Predicted effects of antibody swaps on binding to a DUF559 domain-containing protein

The target was a DUF559 domain-containing protein from unclassified Asticcacaulis.

Target sequence: MSLPERLLWARLKHRDKGLPVFKRQYPFAPYVFDFYCAKLKLIIEIDGWSHNVGDQPEKDEFRDAFLLERGFEIMRISAQDILSDPDDIADGIYRYTAERVRQRH

Starting antibody, heavy and light variable domains, each chain numbered from its own first residue: VH: DVQLQESGPGLVKPSQSLSLTCTVTGYSITRHDDWNWIRQFPGNELEWMGYIRSKGKTNYNPSLKSRISITRDTSKNQFFLQLNPVTTEDTATYYCARTNRFINYIDYWGQGTLVTVSA VL: DIKMTQSPSLMSASPGEKVTMTCSASSSLSYIYWYQQKPRSSPKPWIYLTRKLTSGVPARFSGSGSGTSYSLTISSMEAEDAATYYCQQSYSLPYTFGAGTKLEIK

Computed backbone of the complex, before any changes:
Amino acid sequence: MSLPERLLWARLKHRDKGLPVFKRQYPFAPYVFDFYCAKLKLIIEIDGWSHNVGDQPEKDEFRDAFLLERGFEIMRISAQDILSDPDDIADGIYRYTAERVRQRH
Amino acid sequence: DVQLQESGPGLVKPSQSLSLTCTVTGYSITRHDDWNWIRQFPGNELEWMGYIRSKGKTNYNPSLKSRISITRDTSKNQFFLQLNPVTTEDTATYYCARTNRFINYIDYWGQGTLVTVSA
Amino acid sequence: DIKMTQSPSLMSASPGEKVTMTCSASSSLSYIYWYQQKPRSSPKPWIYLTRKLTSGVPARFSGSGSGTSYSLTISSMEAEDAATYYCQQSYSLPYTFGAGTKLEIK
């Protein structure tokens, strides 16, 4: 795992905040999601760090369309933002997921 | 129960400065999201003017870059718009709004305040 | 800047009719956002992430599309749906809005 992934995972794996559970490096062939919350079908992807330059915009667009059609939600977070303040980013993810859990009722 | 409320003068003369305040309640402007100014012209066209991020970084619409400044007072949970100089073409309803930064969704809007620029 | 083009600029529908309005982007997007605005009111968040309804939006509304072509559909027009609808992109700065589609009840 890259440094931004490690920093964010250290904060997402805490369950004592009463928030939805995340898994890391979640396989969904042919893809692997950086983080995944099954309760919300929420994919979190980190952009702009240690990713291979071979990721093509057209492949990402096709992948996104495929996943969105199947009810997944995709959140993209810049690696730079995580490196700058991983606690703030994790806090924002938790607030969003808490809001989404409440709205599902 | 995030709420945003615009305040400031409704009438400004050409060549002067437009200054508006957005007062935010129910959420800290220092936490994770983006705080925007958006305006709507008399013909109903909407224009994103810029935002200030939770950590104070700003991004502006290039169309306004030399004239716009967005600042904040975190102790009062307020952020501000300055547009200088103004012309009659800046007559519009001005909204402050929050963007959920993680999905780039403008999820809370103020009520808007009309600013008329005339002699 | 990504230009958002909405069509038609004005349309009317009778109660019960299916309504479809379109929004096209000058370049490919991942998501699109829709806002409803009634006279003397601020825009209201309506549809986000292309197809998800905000809280309180009736199930007769739906959003669809991908790439450069998107639409908002009302399966059965009701009088309260008369409003102006704006699409918006936040794929790249500056964020940009369409010019709006004004929907009237016949």
């Amino acid at each position: 795992m890259s440094l931004p992934e490690r920093l964010l995972w250290a904060r997402l794996k805490h369950r004592d905040k009463g928030l939805p559970v995340f898994k890391r490096q979640y396989p969904f062939a042919p893809y692997v999601f950086d983080f995944y919350c099954a309760k919300l079908k929420l994919i979190i992807e980190i952009d702009g760090w240690s990713h291979n330059v071979g990721d093509q915009p057209e492949k990402d667009e096709f992948r996104d369309a495929f996943l969105l059609e199947r009810g997944f939600e995709i959140m993209r977070i810049s690696a730079q933002d995580i490196l700058s303040d991983p606690d703030d980013i994790a806090d924002g993810i938790y607030r969003y997921t808490a809001e989404r859990v409440r709205q599902r009722h | 129960d995030v709420q945003l409320q615009e305040s400031g003068p409704g009438l400004v003369k050409p060549s002067q400065s437009l200054s508006l305040t957005c007062t935010v309640t129910g959420y800290s402007i220092t936490r994770h999201d983006d705080w925007n100014w958006i305006r709507q012209f008399p013909g109903n066209e909407l224009e994103w003017m810029g935002y200030i991020r939770s950590k104070g970084k700003t991004n502006y619409n290039p169309s306004l870059k030399s004239r716009i400044s967005i600042t904040r007072d975190t102790s009062k949970n307020q952020f501000f718009l300055q547009l200088n100089p103004v012309t009659t073409e800046d007559t519009a309803t001005y909204y402050c709004a929050r963007t959920n930064r993680f999905i780039n969704y403008i999820d809370y809007w103020g009520q808007g305040t009309l600013v008329t620029v005339s002699a | 800047d990504i230009k958002m083009t909405q069509s038609p600029s004005l349309m009317s529908a009778s109660p019960g009719e299916k309504v479809t309005m379109t929004c096209s982007a000058s370049s490919s997007l991942s998501y699109i956002y829709w806002y409803q605005q009634k006279p003397r009111s601020s825009p209201k968040p309506w549809i986000y992430l292309t197809r998800k309804l905000t809280s309180g939006v009736p199930a007769r509304f739906s959003g669809s599309g991908s790439g450069t072509s998107y639409s908002l559909t009302i399966s059965s027009m009701e009088a309260e749906d008369a409003a102006t609808y704006y699409c918006q992109q936040s794929y790249s700065l500056p964020y940009t809005f369409g010019a709006g589609t004004k929907l009237e009840i016949k």

Wherever this text speaks of an effect on binding, it means a computed prediction; the structures were computed too, and nothing was measured.

The first variant was built on the starting antibody, which served as the first baseline, the best design so far. It combined four swaps: heavy Tyr27Asp, heavy Arg98Ser, light Ser28Met and light Tyr48Asn. Heavy Tyr27, in CDR-H1, had packed against target Arg95, and heavy Arg98, in CDR-H3, had sat near that same arginine with like charge. Light Ser28, in CDR-L1, had hydrogen-bonded to target Glu61, while light Tyr48, in the framework, had only brushed Tyr96, Arg100 and Gln103. In terms of binding the target, the four swaps presumably made the binder far inferior to the baseline, which was kept. The model settled on no reliable placement, so no new contacts can be described. Methionine cannot replace serine's side-chain hydrogen bond, which may have contributed, but the four effects were not separated.

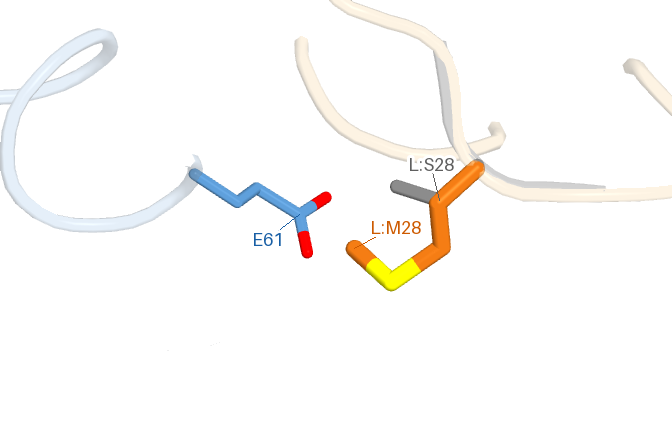
Light Ser28Met laid onto the earlier design's pose, with the old side chain in gray, the new one in orange and target Glu61 in blue. Throughout, dashed lines are the polar contacts of just the one model drawn; the discussion ignores those that don't recur across predictions.

The next variant carried heavy Ile103Val. Ile103, in CDR-H3, had packed against target Tyr96. Given this swap, the binder was predicted to bind the target better, and the variant became the new baseline. Val103 kept the contact with Tyr96, as expected of another nonpolar side chain. Elsewhere, heavy Tyr27 lost its packing on Arg95, heavy Lys55 on Asp88 and light Lys52 on Glu73, so the contacts do not explain the gain.

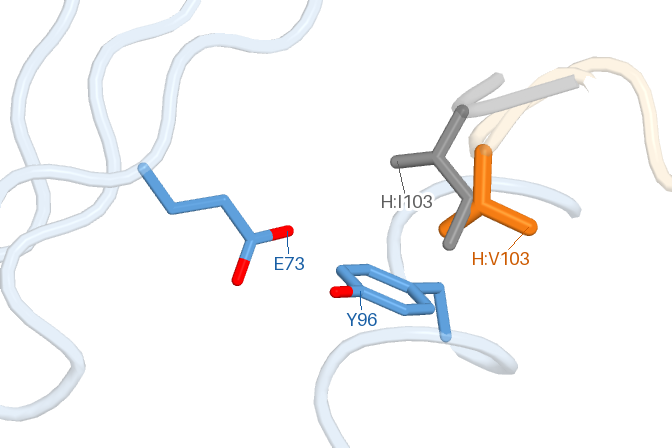
Heavy Ile103Val, shown with target Glu73 and Tyr96.

Heavy Phe102Trp followed, also in CDR-H3. Phe102 had packed into a largely nonpolar patch of the target: Met75, Ile77, Ile89, Gly92 and Ile93. For the Phe102Trp variant, predicted affinity fell far below the baseline, which stayed in place. Trp102 still packed on Met75, Ile89 and Gly92 and added Tyr96, but lost Ile77 and Ile93. The larger tryptophan probably fitted this patch less well.

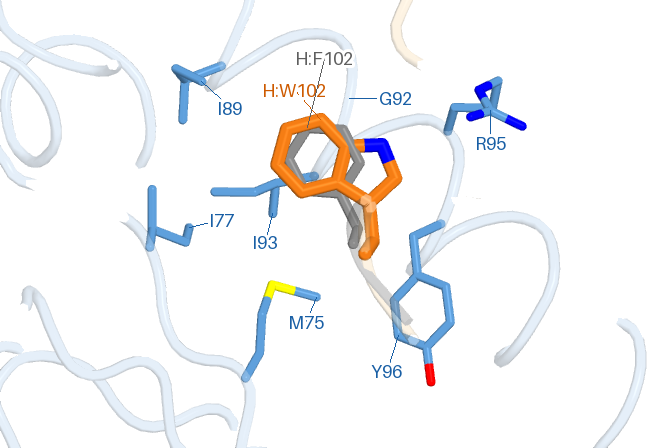
Heavy Phe102Trp, shown with target Met75, Ile77, Ile89, Gly92, Ile93, Arg95 and Tyr96.

Another variant joined heavy Lys55Arg, heavy Phe102Ile, light Leu49Trp and light Tyr91Asn. Lys55, in CDR-H2, had packed on and formed a salt bridge with target Asp85; Phe102 had filled the patch just described. Light Leu49, in CDR-L2, had packed on Glu73, and light Tyr91, in CDR-L3, had no steady contact. Lys55Arg, Phe102Ile, Leu49Trp and Tyr91Asn: the predicted call was far worse, and the baseline stood. Arg55 kept its salt bridge, Ile102 lost only Ile77 from the patch, Trp49 moved to Met75 and Tyr96, and Asn91 remained without contact. The whole pose shifted, and light Tyr31 traded Leu68 for Arg76. The changes in size at heavy 102 and light 49 may have disturbed the fit, though neither was isolated here.

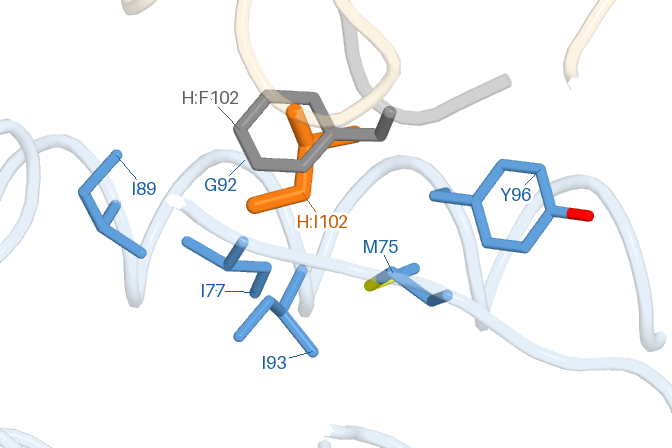
Heavy Phe102Ile, shown with target Met75, Ile77, Ile89, Gly92, Ile93 and Tyr96.

Light Tyr91Asp was then tried as a single swap, at the CDR-L3 position that had no steady contact in the baseline. The binder with Tyr91Asp was predicted to be a hit comparable to the baseline, which was retained. Asp91 made no steady contact either, so there was probably little to lose at this stage.

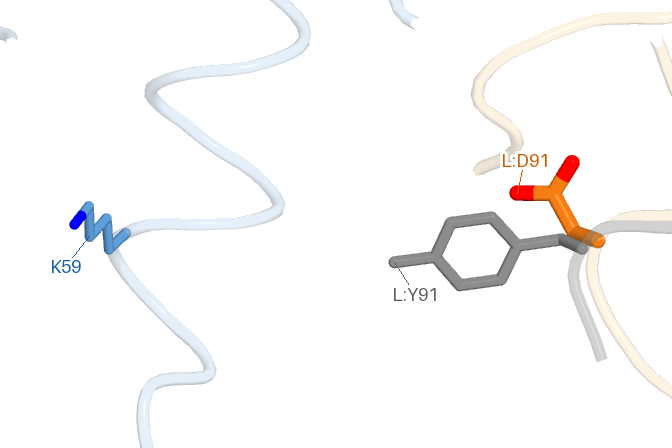
Light Tyr91Asp, shown with target Lys59.

Four light-chain swaps came next: Tyr31Ser, Tyr48Leu, Leu49Pro and Tyr91Leu. Tyr31, in CDR-L1, had packed on target Leu68 and hydrogen-bonded to the backbone of Ile74. Tyr48 had brushed Gln103, Leu49 had packed on Glu73, and Tyr91 had no steady contact. Basically, the combination pushed predicted binding sharply downward, and the baseline did not change. Ser31, Leu48 and Leu91 held no steady contact, Pro49 moved to Leu68, and the pose shifted. Serine is too small to replace tyrosine's aromatic packing, a plausible part of the loss.

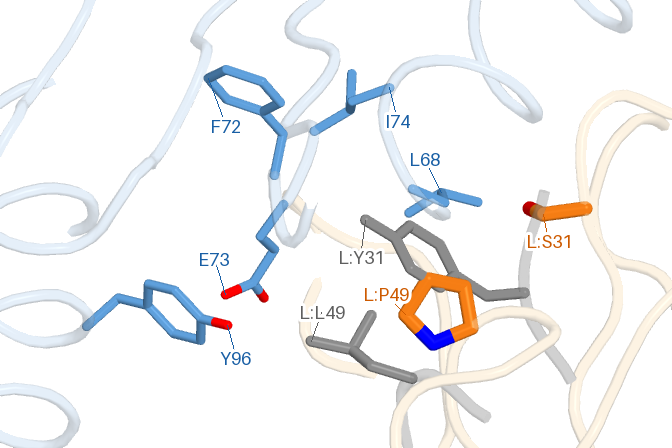
Light Tyr31Ser and Leu49Pro, shown with target Leu68, Phe72, Glu73, Ile74 and Tyr96.

The following variant combined heavy Arg31Tyr, heavy Arg101Ala, light Leu29Val and light Lys52Leu. Heavy Arg31, in CDR-H1, had formed a salt bridge with target Asp91, and heavy Arg101, in CDR-H3, one with Asp81. Light Leu29, in CDR-L1, had no steady contact, and light Lys52, in CDR-L2, lay near the like-charged Arg100. In terms of binding the target, the set presumably made the binder superior to the baseline, and all four swaps were carried forward. Tyr31 packed on Arg95, Leu52 packed on Leu68 and Glu73, Val29 grazed Glu61, and Ala101 touched nothing steadily. The pose shifted, bringing heavy His32 onto Asp81 and Ile89 and heavy Asn100 onto Tyr96. Removing the like charge near Arg100 may have helped, but no single swap can be credited.

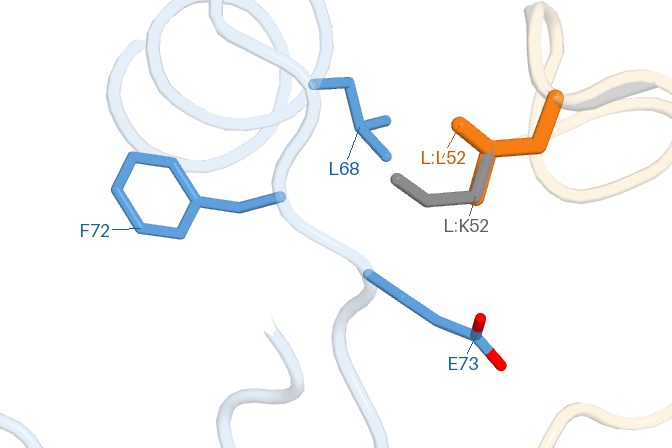
Light Lys52Leu, with the old binder laid onto the new pose, shown with target Leu68, Phe72 and Glu73.

On this new baseline, heavy Thr99Gln was combined with light Arg51Tyr, Leu52Lys and Thr54Ala. Thr99 and Thr54 had no steady contacts. Light Arg51, in CDR-L2, had hydrogen-bonded to the backbone of target Leu68 and packed on Leu68 and Glu69, and Leu52 had packed on Leu68 and Glu73. Given these swaps, the binder was predicted to bind the target worse, and the baseline held. Tyr51 packed on Ala65, Leu68 and Glu69 without the hydrogen bond. Lys52 kept Leu68, lost Glu73 and hydrogen-bonded to the backbone of Gly71 and Phe72. Gln99 and Ala54 made no steady contact. The lost hydrogen bond at light 51 is one possible cause among several.

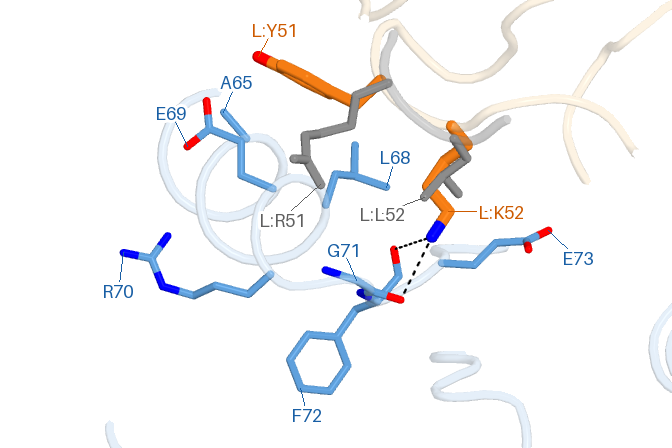
Light Arg51Tyr and Leu52Lys, shown with target Ala65, Leu68, Glu69, Arg70, Gly71, Phe72 and Glu73.

Heavy Tyr31Asp replaced the tyrosine that packed on target Arg95. For the Tyr31Asp variant, predicted affinity fell far below the baseline, which was kept. The model offered no dependable pose. Aspartate lacks the aromatic ring that had covered Arg95, a likely reason for the loss.

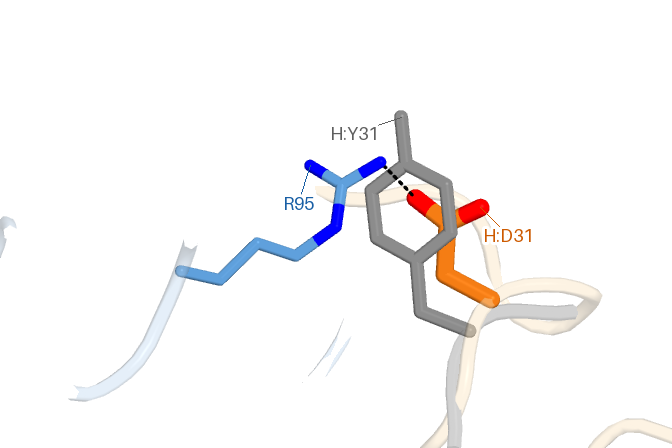
Heavy Tyr31Asp, shown with target Arg95.

Heavy Tyr27Trp changed the neighboring CDR-H1 residue that grazed the same Arg95. Tyr27Trp: the predicted call was no real difference, and the baseline remained. Trp27 packed on Arg95 more firmly, yet without visible benefit; either aromatic residue seems to serve here.

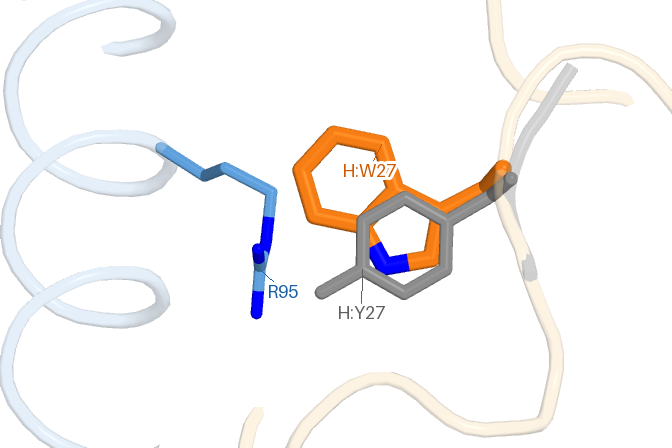
Heavy Tyr27Trp, shown with target Arg95.

A further variant held heavy Asn100Phe with light Ser28Ala, Tyr48Phe and Ser55Asn. Heavy Asn100, in CDR-H3, had packed on target Tyr96; light Ser28 had hydrogen-bonded to Glu61; light Ser55, in CDR-L2, had packed on Gln103. Light Tyr48 now hydrogen-bonded to Glu73 and Arg100 and packed on Glu73. The binder with these four swaps was predicted to be a far weaker hit than the baseline, which stood. No trustworthy pose emerged. Alanine and phenylalanine lack the hydroxyls of the residues they replaced, which may have cost hydrogen bonds at light 28 and 48.

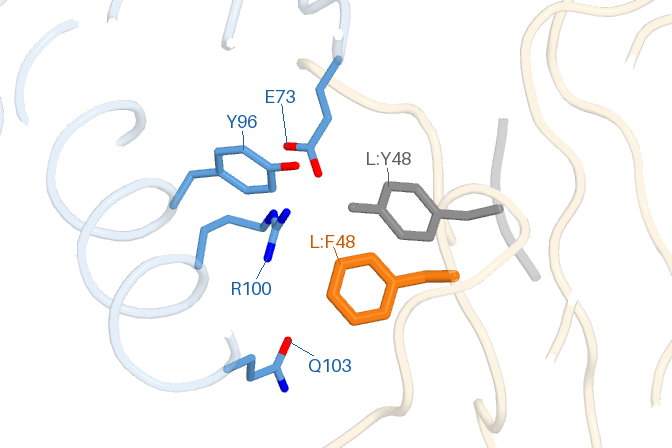
Light Tyr48Phe, shown with target Glu73, Tyr96, Arg100 and Gln103.

Heavy Phe102Pro was next combined with light Tyr48Phe, Leu49Tyr and Arg51Met. Phe102 had packed on target Met75, Ile77, Gly92 and Ile93, and Tyr48 had its bonds to Glu73 and Arg100. Leu49 had lightly touched Leu68, Glu73 and Ile74, and Arg51 had held Leu68 and Glu69. Basically, the combination pushed predicted binding sharply downward, leaving the baseline unchanged. Again the pose was unreliable. Proline has no aromatic ring to fill the patch around Met75, a probable but unisolated factor.

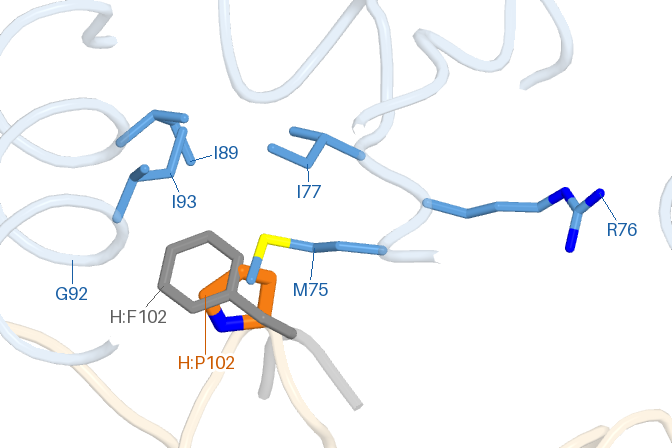
Heavy Phe102Pro, shown with target Met75, Arg76, Ile77, Ile89, Gly92 and Ile93.

Heavy Arg98Trp then appeared with light Tyr48Phe, Leu49Phe and Leu52Arg. Arg98 had grazed target Glu99, and the three light-chain residues had the contacts already given. In terms of binding the target, this set presumably made the binder far inferior to the baseline, which was retained. Trp98 and Phe48 found no steady contact, Phe49 packed on Leu68, and Arg52 left Leu68 and Glu73 to pack on Gly71 and hydrogen-bond to the backbone of Gly71 and Phe72. Heavy Tyr108 lost a hydrogen bond to Glu99, and light Tyr31 lost its contacts with Asp64. Losing the Tyr48 hydroxyl probably mattered, though the swaps were not separated.

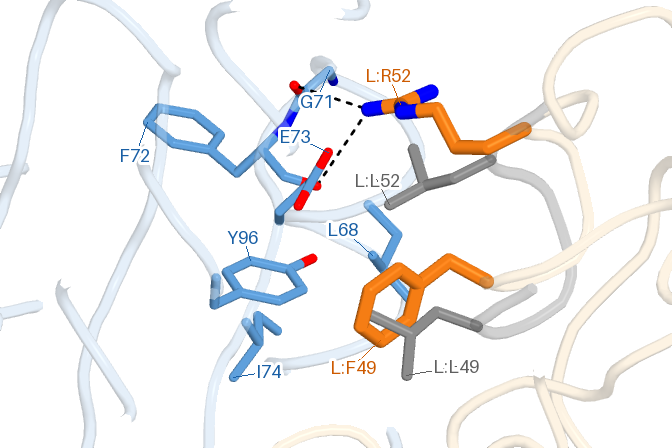
Light Leu52Arg and Leu49Phe, shown with target Leu68, Gly71, Phe72, Glu73, Ile74 and Tyr96.

Another group comprised heavy Tyr31Phe, heavy Tyr108Glu, light Tyr48Ile and light Leu49Tyr. Tyr31 had packed on target Arg95, and Tyr108, in CDR-H3, had hydrogen-bonded to Glu99; light Tyr48 and Leu49 were as before. Given these swaps, the binder was predicted to bind the target far worse, and the baseline stayed. Phe31 still packed on Arg95, and Tyr49 packed on Leu68 and Glu73, but Glu108 and Ile48 lost their contacts. Placing a negative charge at heavy 108, near Glu99, was probably unfavorable, though its share is unknown.

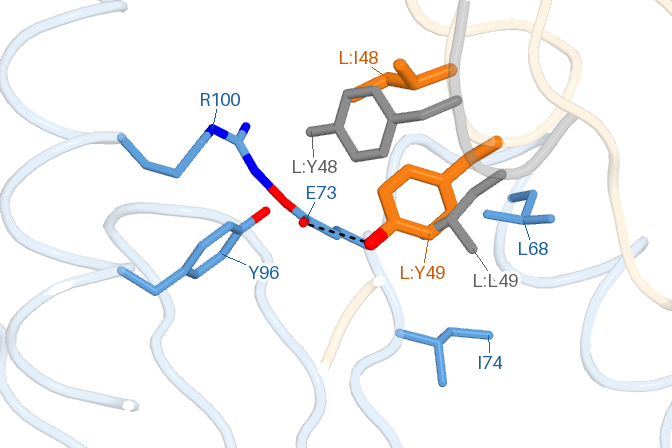
Light Leu49Tyr and Tyr48Ile, shown with target Leu68, Glu73, Ile74, Tyr96 and Arg100.

Light Leu49Tyr was also tested alone, replacing the leucine that lightly touched target Leu68, Glu73 and Ile74. For the Leu49Tyr variant, predicted affinity fell far below the baseline, which was kept. Tyr49 packed on all three residues and hydrogen-bonded to the backbone of Ile74, so its own contacts increased. Meanwhile heavy Tyr108 lost Glu99 and light Tyr31 lost Asp64. The bulkier side chain may have disturbed its surroundings.

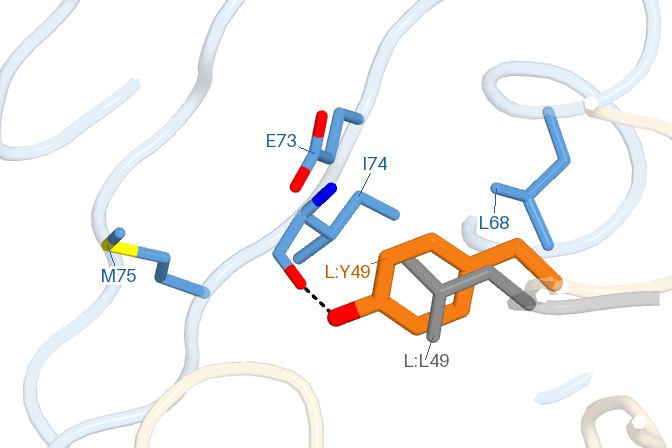
Light Leu49Tyr, shown with target Leu68, Glu73, Ile74 and Met75.

Light Tyr48Asn, part of the first variant, was now made alone, at the residue that hydrogen-bonded to target Glu73 and Arg100 and packed on Glu73. Tyr48Asn: the predicted call was far worse, and the baseline stood. Asn48 made no steady contact, heavy Tyr108 lost Glu99, and light Ser55 lost Gln103. Asparagine is polar but shorter, and probably could not stand in for the tyrosine.

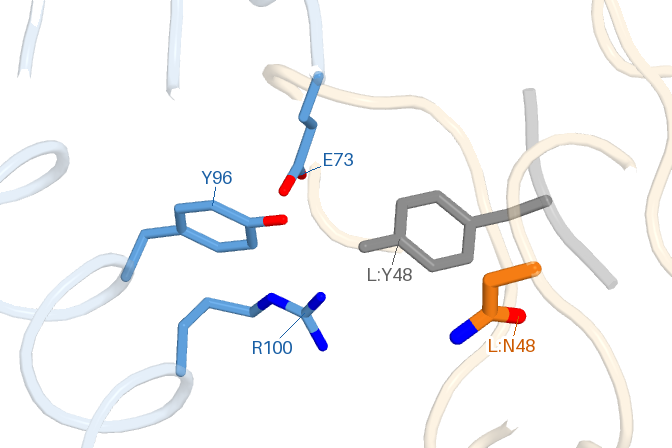
Light Tyr48Asn, shown with target Glu73, Tyr96 and Arg100.

Heavy His32Tyr altered a CDR-H1 residue that packed on target Asp81 and Ile89. The binder with His32Tyr was predicted to be a stronger hit than the baseline, and it became the new one. Tyr32 kept both packing contacts and added a hydrogen bond to Asp81, while heavy Lys55 gained a salt bridge with Asp88. The added polar contacts with acidic residues plausibly account for the gain.

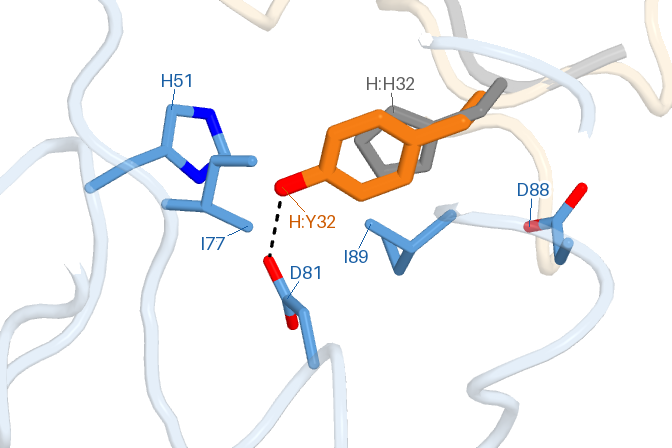
Heavy His32Tyr, shown with target His51, Ile77, Asp81, Asp88 and Ile89.

Heavy Arg53Lys changed a CDR-H2 residue that hydrogen-bonded to target His51. Basically, Arg53Lys pushed predicted binding nowhere, and the baseline was unchanged. Lys53 made no steady contact, which suggests that the bond to His51 contributed little.

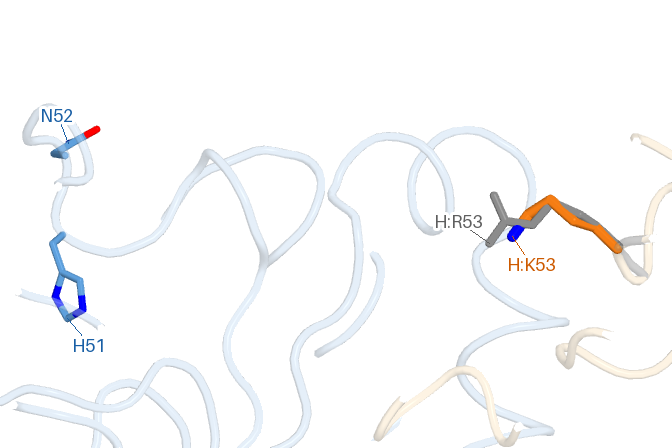
Heavy Arg53Lys, shown with target His51 and Asn52.

The best design overall was therefore the His32Tyr variant, predicted to bind far better than the starting antibody. It carried heavy Arg31Tyr, His32Tyr, Arg101Ala and Ile103Val, with light Leu29Val and Lys52Leu.

Final antibody, heavy and light variable domains: VH: DVQLQESGPGLVKPSQSLSLTCTVTGYSITYYDDWNWIRQFPGNELEWMGYIRSKGKTNYNPSLKSRISITRDTSKNQFFLQLNPVTTEDTATYYCARTNAFVNYIDYWGQGTLVTVSA VL: DIKMTQSPSLMSASPGEKVTMTCSASSSVSYIYWYQQKPRSSPKPWIYLTRLLTSGVPARFSGSGSGTSYSLTISSMEAEDAATYYCQQSYSLPYTFGAGTKLEIK

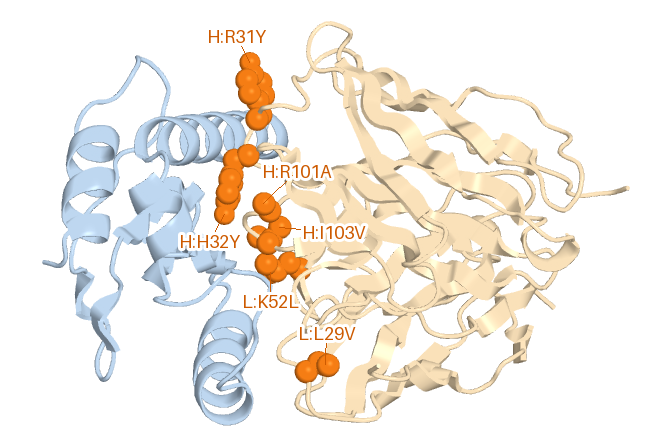
The whole final complex, with the target in pale blue, the binder in pale orange and the side chains that differ from the start as orange spheres.

Taken together, the predictions favor a binder that places an aromatic side chain of phenylalanine's size at heavy 102, against target Met75, Ile77, Gly92 and Ile93. Tryptophan alone was far worse there, and isoleucine and proline fared no better within groups. Next to it, valine at heavy 103 was preferred to isoleucine against Tyr96. Light 48 calls for tyrosine, which reaches Glu73 and Arg100: asparagine alone was far worse, and every group with phenylalanine, leucine or isoleucine there also fell far. Light 49 favors leucine; tyrosine alone was far worse despite added contacts, and larger aromatics or proline appeared only in failing groups.

In CDR-H1, tyrosine suits heavy 31, over Arg95, where aspartate should be avoided, and heavy 32, beside Asp81. The acidic residues Asp85 and Asp88 suit the positive charge of heavy Lys55. Leucine at light 52 looks preferable to a positive side chain, but that rests on combined swaps, as does the case for keeping light Ser28 and Arg51 and heavy Tyr108. Heavy 27 tolerated tryptophan and heavy 53 tolerated lysine. Light 91 tolerated aspartate on an earlier baseline, but Tyr91 touches Gly54 and Pro57 in the final model, so that freedom may no longer hold.